Tuning an antibody Fv against a bacterial DUF2442 protein

The target is a bacterial DUF2442 domain-containing protein, or possibly one domain of it. Its site combines helical surfaces with two loop stretches, one carrying a pair of lysines and a histidine, the other an aspartate.

Target sequence: MAKATYLNDFKVHIFFNDGVEKTVDLKNYIKSKKHPFFQSLKNIDEFKKFKIHKTLIWQTGADIAPEFLHDDL

Starting Fv: VH: EVQLVESGGGLVQPGGSLRLSCAASGFTFSEYAMNWVRQAPGKGLEWVGQILGKANNYTTHYAESVKGRFTISRDDSKNSLYLQMNSLKTEDTAVYYCARLAPFRRFNEDYWGQGTTVTVSS VL: DIVMTQTPLSLSVTPGQPASISCKSSQSLLEIDGITYLNWVLQKPGQSPQRLIYELSKRDSGVPDRFSGSGSGTDFTLKISRVEAEDVGVYYCMQIVDLYTFGQGTKLEIK

The two are predicted to dock like this:
Amino acid sequence: MAKATYLNDFKVHIFFNDGVEKTVDLKNYIKSKKHPFFQSLKNIDEFKKFKIHKTLIWQTGADIAPEFLHDDL
Amino acid sequence: EVQLVESGGGLVQPGGSLRLSCAASGFTFSEYAMNWVRQAPGKGLEWVGQILGKANNYTTHYAESVKGRFTISRDDSKNSLYLQMNSLKTEDTAVYYCARLAPFRRFNEDYWGQGTTVTVSS
Amino acid sequence: DIVMTQTPLSLSVTPGQPASISCKSSQSLLEIDGITYLNWVLQKPGQSPQRLIYELSKRDSGVPDRFSGSGSGTDFTLKISRVEAEDVGVYYCMQIVDLYTFGQGTKLEIK
């Protein structure tokens, strides 16, 4: 994952290292996650604080499987 | 090298109190959720509770069997995890493990201490 | 709460023979990301627990390939293709979807 930019309403535009470029909607994913690492991310202000380390990561310890972002959304 | 070392176990009477400690080293302690897991003699593992890291505001969660009696805390400046056990019962007799359990790939390694033994007996 | 149920609770195996341990969850451990959040943990005699398998079927570093995990969203199996003496201990399945819950454990012994 080379670049990711927050757009709005849990949508993120992603540039993958293989040249794939797409907008993913993470609203349903974030809302579905029961694990405590995801609970603060239901607040958009916290969700926007993602960083890139091979995939989307958060300081809380949450991450999203890169194959899910790339292949399933 | 990640190390977790529990201490503070001992013999206590029913209704008594005991405080366990876990000394952590080899990682940035404040970033990790920490767990207590216990094992009664001849029995299986039972998750006791957790305390989340700084980014999750140190939120705690407990198994139903210990709610209201046990309190998990941490001191990140001392790299230490604590378990305060009050109103102890004979069924709380167990080896208590400190554990760093990885739920996701970012920190994809589990570490366990050696355990400390708590015996609740008349 | 997610209940984890293991069978059998005890297993006695001749060295070199296969072993199979079953685990069932009261709720699906398959999340919408396509990942099944099921771990297998081994506690060898006199030792602390150690994780063997994560995400249903992924082996931790140093875990021999004779260990394999498989299953569905609620039914899981740990297989050991050829049991060795060092495999003795208690095996636990563990869910990480909603806090943490262990199965009762399966004690593996050598005949």

Numbering runs sequentially along each chain, not by an antibody scheme. Binder residues carry VH or VL, and all other numbered residues belong to the target. Every structure and binding outcome here comes from prediction, and none has been measured.

At the start, CDR-H3 lies across His35, Phe37 and Phe38 and reaches Asp63 and Glu67. CDR-H2 meets Pro36, Gln59 and Thr60, while CDR-L1 faces Tyr29, Lys33 and Phe68. Each variant is made from, and compared with, the best design so far, called the parent. Its mutations carry forward only if it becomes the new parent.

1. What would you expect from mutating VL Ile32 to Met in CDR-L1? Expect stronger binding, probably. Isoleucine rests against Tyr29, and methionine keeps that contact while also reaching Asn28. Its longer, unbranched side chain plausibly follows the helix surface more easily. This variant becomes the parent.

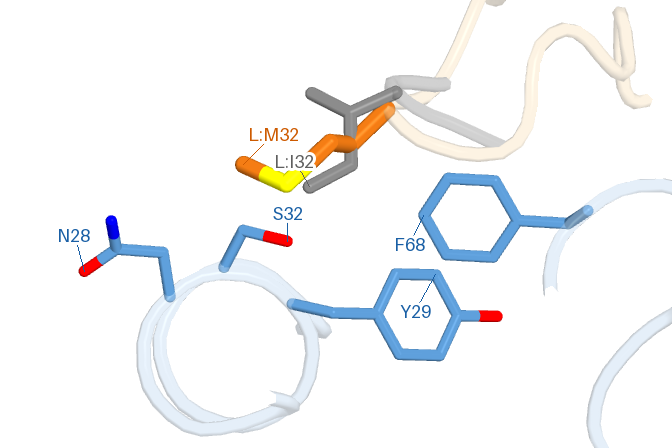
VL Ile32 to Met, with the old side chain in gray, the new one in orange, and target Asn28, Tyr29, Ser32 and Phe68 in blue. These views use one predicted model apiece and draw its polar contacts as dashes; the discussion ignores those that don't recur across predictions.

2. Does VL Asp98 to Trp in CDR-L3 give a stronger binder, a weaker one, or no change? Essentially no change is predicted. The aspartate has no consistent contact with the target, whereas tryptophan lies against Lys34 and Pro36. Covering this extra surface brings no evident benefit, and the parent stays.

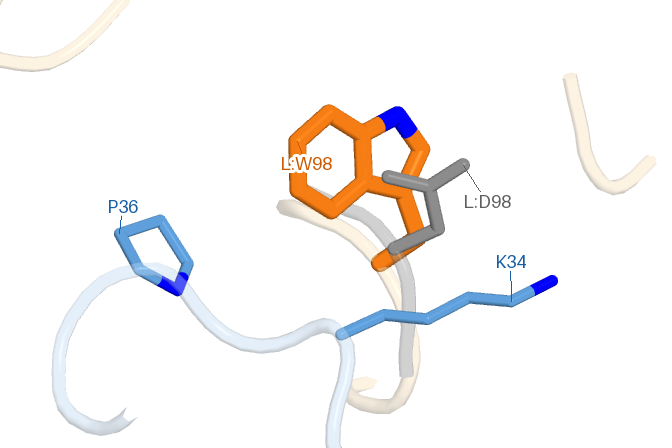
VL Asp98 to Trp, beside target Lys34 and Pro36.

3. Does VH Asn56 to Tyr in CDR-H2, together with VL Val97 to Asp in CDR-L3, weaken binding? Yes, predicted binding falls sharply. Asparagine sits against Thr60 and hydrogen-bonds to its backbone, while tyrosine instead meets Ile57, Trp58 and Gly61. Valine only grazes Lys34 and His35, while aspartate forms a salt bridge with Lys34. The binder also shifts, so that VH Ala33 leaves Phe37, VH Ala55 leaves Gln59, and VH His61 moves from Pro36 to Phe37. The rearrangement may cost more than the new contacts return, but neither mutation can be singled out.

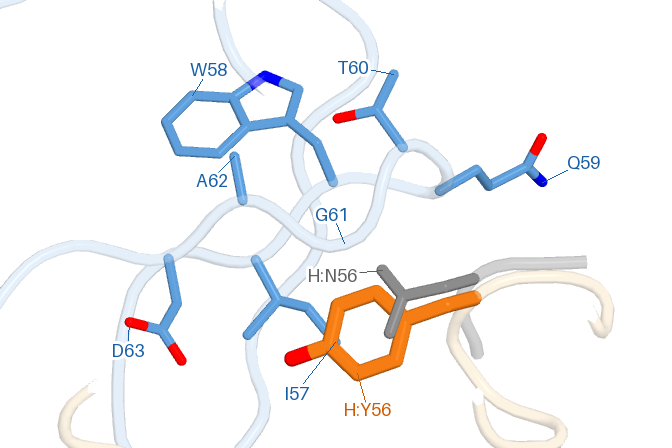
VH Asn56 to Tyr, with the parent laid onto the new pose, beside the target stretch from Ile57 to Asp63.

4. Can you tell whether VL Asp33 to Val in CDR-L1 damages the interface? Yes, modelled binding suffers badly. The aspartate hydrogen-bonds to Tyr29, nestles against Tyr29 and Phe68, and forms a salt bridge with Lys33. Valine can supply neither polar interaction, which is a likely cause. The variant cannot be placed reliably on the target, so its own contacts are unknown.

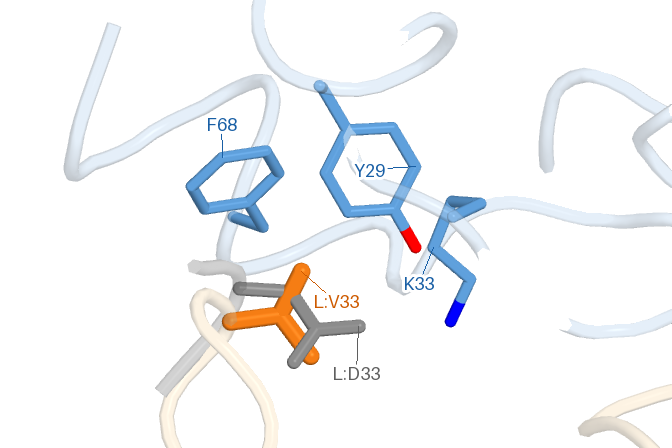
VL Asp33 to Val, with target Tyr29, Lys33 and Phe68.

5. How would you characterise binding after VH Arg105 to Gln and VH Phe107 to Leu, both in CDR-H3? It is predicted to be impaired. Arginine pairs with Glu67 and uses its backbone to hydrogen-bond to Asp63, but glutamine merely brushes Asp63. Phenylalanine lies on Gly61, whereas leucine only just reaches Lys54. The hydrogen bond from VH Arg106 to Trp58 and the salt bridge from VL Asp33 to Lys33 also disappear. Lost charge pairing may explain the decline, though the share of each mutation is unknown.

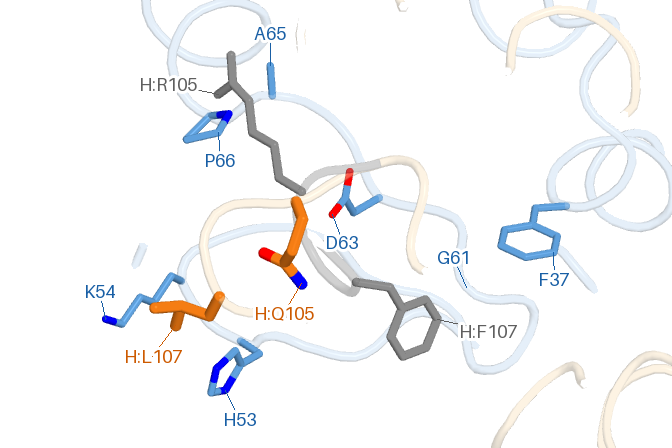
VH Arg105 to Gln and VH Phe107 to Leu, with target residues including Lys54, Gly61 and Asp63.

6. Does the variant with VH Arg106 to Ser in CDR-H3 bind less well than the parent? No, it is predicted to bind about as well. Serine gives up the contact with Ile57 and the hydrogen bond to the Trp58 backbone. It keeps its own backbone bond to Asp63 and adds a side-chain bond there, while VH Ala55 gains contact with Thr60. The exchange appears roughly even, and the parent is kept.

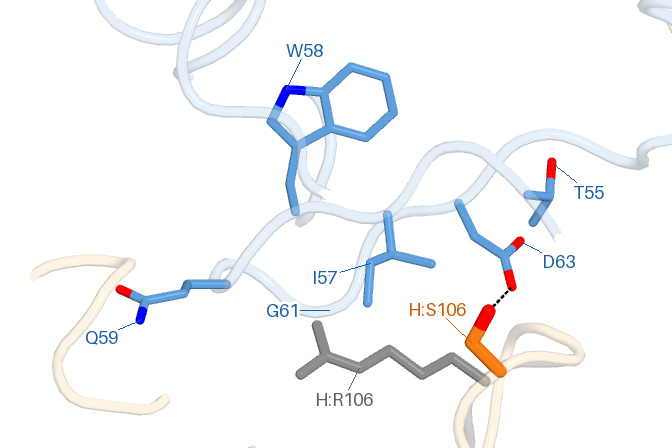
VH Arg106 to Ser, with target residues including Ile57, Trp58 and Asp63.

7. What would you expect from VL Ile96 to Thr in CDR-L3? Expect stronger binding. Both residues only skim His35, so direct contact does not explain the gain. Next door, however, VL Val97 forms a backbone-to-backbone hydrogen bond with His35, and VH Ala55 picks up Thr60. The smaller threonine may let the loop settle into a better position. This variant becomes the parent.

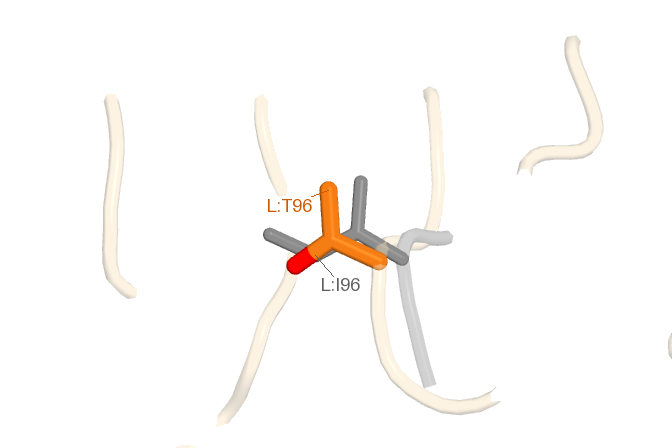
VL Ile96 to Thr, with no target residue close enough to be drawn.

8. Where does VH Phe107 to Tyr in CDR-H3 belong: stronger, weaker or unchanged? It is a weaker binder by prediction. Phenylalanine touches Gly61, whereas tyrosine meets His35, Phe37, Phe38 and Ala62 and hydrogen-bonds to both the backbone and side chain of Asp63. Meanwhile VH Pro103 leaves His35 and Phe37 for Gly61, and VH Ala55 loses Thr60. Tyrosine seems to make its contacts by displacing a neighbour, which shows why one residue should be judged along with its whole loop.

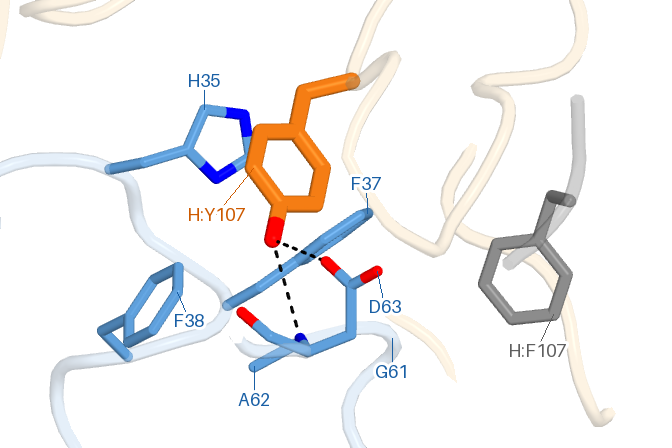
VH Phe107 to Tyr, with the parent laid onto the new pose, among target His35, Phe37, Phe38, Gly61, Ala62 and Asp63.

9. Does VL Asp98 to Trp weaken binding now that the parent carries VL Thr96? Yes, it is predicted to. In this parent the aspartate already rests against Lys34. Tryptophan again covers Lys34 and Pro36, but VL Gln27 loses its hydrogen bond to Lys34, VH Leu52 loses Phe37, and VH Ala55 loses Thr60. A previously neutral mutation may have become costly because there is now a useful arrangement around Lys34 to disturb.

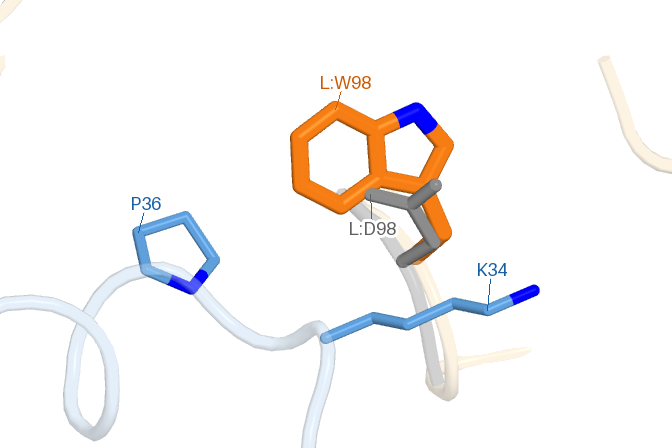
VL Asp98 to Trp, next to target Lys34 and Pro36.

10. Would you say that VL Asp33 to Asn in CDR-L1 harms the interface? Yes, computed binding suffers severely. The parent's contacts with Tyr29, Lys33 and Phe68 give way to a complex too uncertain to interpret. Asparagine has nearly the shape of aspartate and can still hydrogen-bond, but it is neutral. Taken with the valine result, this suggests that the negative charge facing Lys33 is what matters.

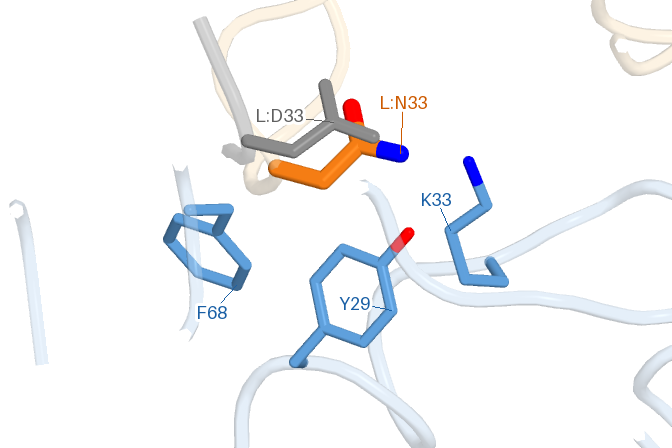
VL Asp33 to Asn, with the variant laid onto the parent's pose, beside target Tyr29, Lys33 and Phe68.

11. How would you describe the outcome of VL Thr96 to Asp in CDR-L3? Predicted binding is greatly impaired. Like threonine, aspartate hardly meets His35, yet VL Gln27 loses its bond to Lys34 and VH Arg106 no longer presses against Asp63. These changes only partly explain so large a drop. Since threonine beats both isoleucine and aspartate, the loop may prefer a small, neutral residue here.

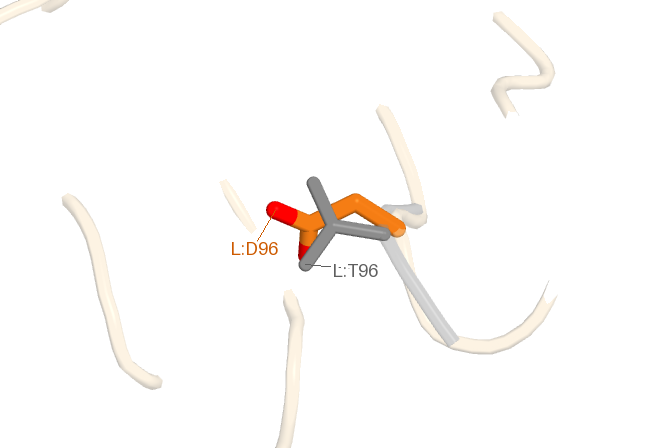
VL Thr96 to Asp, with no target residue near enough to appear.

12. Does the variant with VL Met32 to Tyr in CDR-L1 bind less well than the parent? Yes, far less well in the prediction. Tyrosine keeps methionine's contacts with Asn28 and Tyr29 and adds Phe68, so the contacts do not explain the loss. One possibility is that this spot favors a flexible chain over branched isoleucine and, much more so, over a bulky, rigid ring.

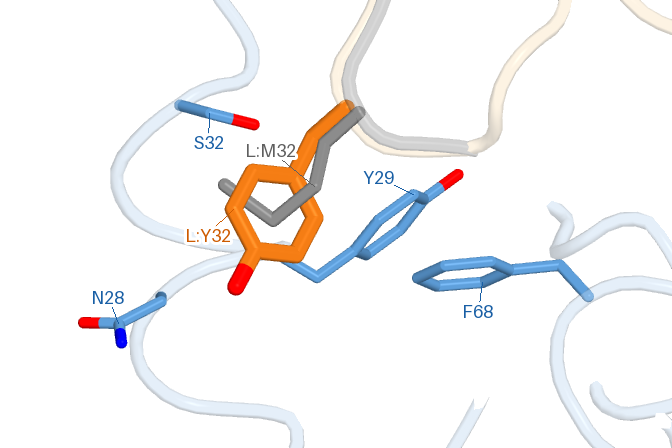
VL Met32 to Tyr, with target Asn28, Tyr29, Ser32 and Phe68.

13. What would you expect from VH Asn56 to Gln in CDR-H2 combined with VH Leu101 to Phe in CDR-H3? Expect stronger binding, probably. Glutamine stays against Thr60, but its hydrogen bond goes to the backbone of Pro36 instead of Thr60. Neither leucine nor phenylalanine at VH position 101 makes lasting contact with the target. The longer amide may reach a better partner, or the ring may support CDR-H3 from within, and the two effects cannot be separated. Both mutations pass into the new parent.

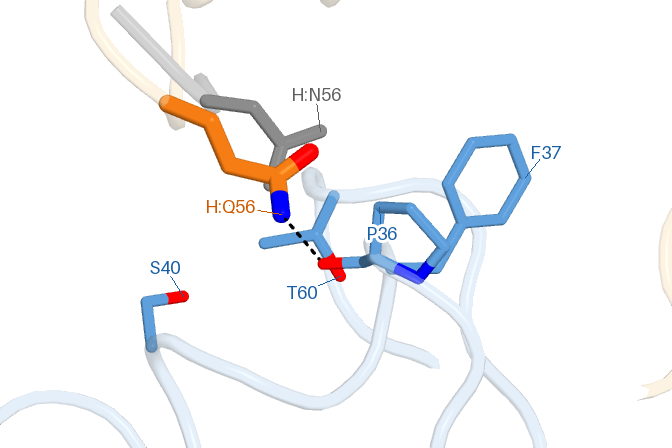
VH Asn56 to Gln, with target Pro36, Phe37, Ser40 and Thr60.

14. Is VL Leu99 to Trp in CDR-L3 a case of stronger, weaker or unchanged binding? Much weaker binding is predicted. Leucine sits against Pro36, and with tryptophan the binder finds no dependable position on the target. The large indole may simply not fit the space that leucine fills.

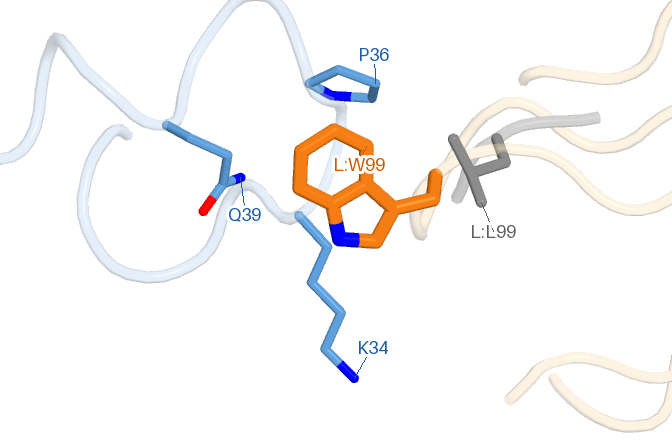
VL Leu99 to Trp, with target Lys34, Pro36 and Gln39.

15. Does VL Asp98 to Trp weaken binding in the parent carrying VH Gln56 and VH Phe101? Yes, modelled binding declines. Tryptophan extends the aspartate's contact with Lys34 to Pro36, and VL Tyr37 gains a hydrogen bond to Lys33. These gains do not account for the result. Removing a negative charge that lies against a lysine may outweigh them.

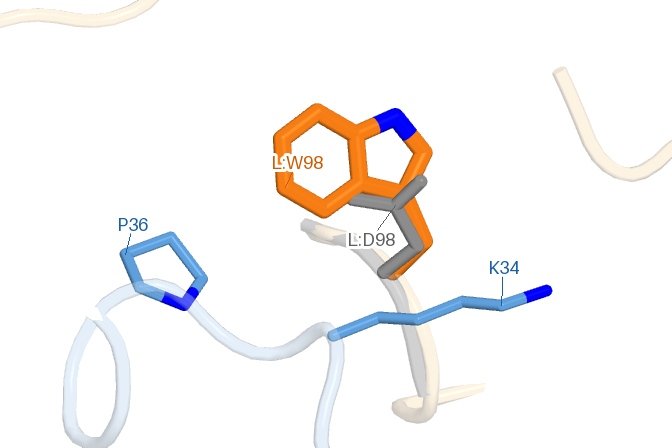
VL Asp98 to Trp, shown with target Lys34 and Pro36.

16. Can you tell whether VH Asn108 to Leu in CDR-H3, paired with VL Asp98 to Trp, damages the interface? Yes, binding is expected to suffer greatly. Tryptophan again adds Pro36 to the Lys34 contact, and VL Tyr37 bonds to Lys33. Neither residue at VH position 108 consistently touches the target. Tryptophan alone costs less in the same parent, so leucine appears to add to the harm, perhaps by altering the shape of CDR-H3.

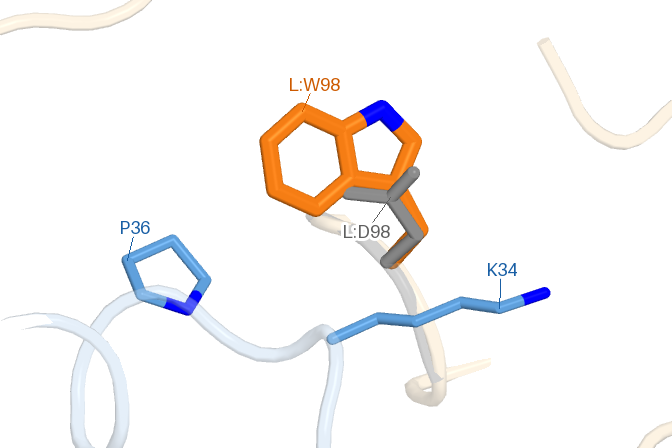
VL Asp98 to Trp, alongside target Lys34 and Pro36.

17. How would you characterise binding after VH Arg106 to Tyr in CDR-H3? It is predicted to be roughly unchanged. Tyrosine retains the contacts with Ile57 and Asp63, including the backbone hydrogen bond to Asp63, and trades the bond to Trp58 for contact with His53. VH Arg105 gains Ala65 as VH Ala55 loses Thr60. Arginine, serine and tyrosine may perform alike because all preserve that backbone bond. The parent stays.

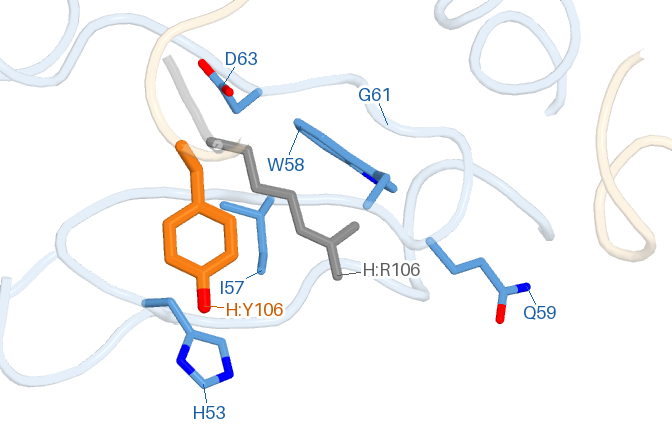
VH Arg106 to Tyr, with target residues including His53, Ile57, Trp58 and Asp63.

18. Does the variant with VH Gln56 to Tyr in CDR-H2 bind less well than the parent? Yes, it is predicted to bind far less well. Tyrosine remains against Thr60 and spreads onto Ser40 and Gln59, but the hydrogen bond to the Pro36 backbone is gone, and VH Ala55 loses Thr60. Asparagine and glutamine each bond to target backbone here, which tyrosine does in neither of its variants. A slim amide therefore seems to suit this position better than a ring.

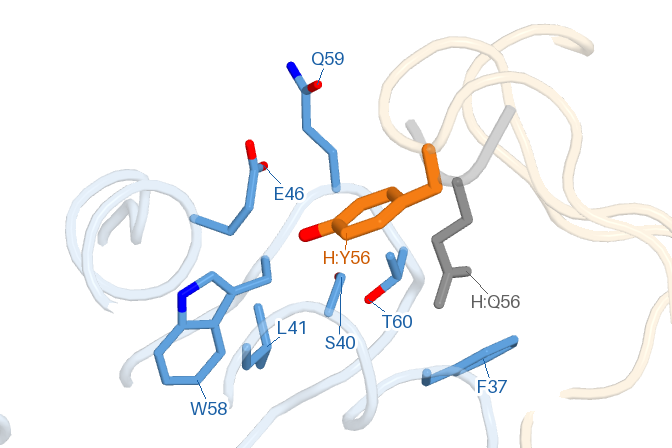
VH Gln56 to Tyr, with target residues including Phe37, Ser40, Gln59 and Thr60.

The best design overall is variant 13, which carries VL Ile32 to Met, VL Ile96 to Thr, VH Asn56 to Gln and VH Leu101 to Phe. It is predicted to bind far better than the starting Fv, and its interface is modelled with confidence.

Final Fv: VH: EVQLVESGGGLVQPGGSLRLSCAASGFTFSEYAMNWVRQAPGKGLEWVGQILGKAQNYTTHYAESVKGRFTISRDDSKNSLYLQMNSLKTEDTAVYYCARFAPFRRFNEDYWGQGTTVTVSS VL: DIVMTQTPLSLSVTPGQPASISCKSSQSLLEMDGITYLNWVLQKPGQSPQRLIYELSKRDSGVPDRFSGSGSGTDFTLKISRVEAEDVGVYYCMQTVDLYTFGQGTKLEIK

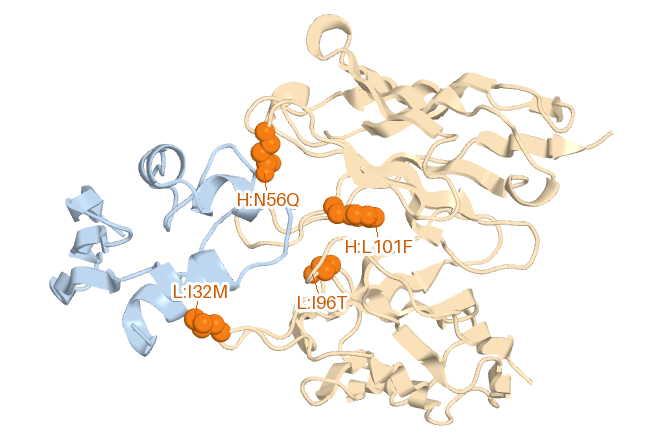
The whole final complex, with the target in pale blue, the binder in pale orange, and side chains that differ from the start as orange spheres.

In the light chain, the predictions favor a negative charge at VL Asp33, which bonds to Tyr29 and joins VL Glu31 in pairing with Lys33. Beside it they favor flexible VL Met32 against Asn28 and Tyr29. Along Lys34, His35 and Pro36, they prefer a CDR-L3 with small, neutral VL Thr96, a backbone bond from VL Val97, acidic VL Asp98 and moderately sized, hydrophobic VL Leu99.

In the heavy chain, the favored arrangement lays nonpolar VH Pro103 and VH Phe104 over the patch formed by His35, Phe37 and Phe38, and pairs positive VH Arg105 with Glu67. It has an amide at VH position 56, with glutamine supported only in combination with VH Phe101. VH Phe107 and VH Asn108 seem best left alone, while VH position 106 accepts quite different side chains, all of which keep the backbone bond to Asp63.

The predictions argue against neutralising VL Asp33, placing an acid at VL position 96, or putting large aromatic rings at VL positions 32, 98 and 99 or VH position 56. Such rings often touch more of this target without improving predicted binding.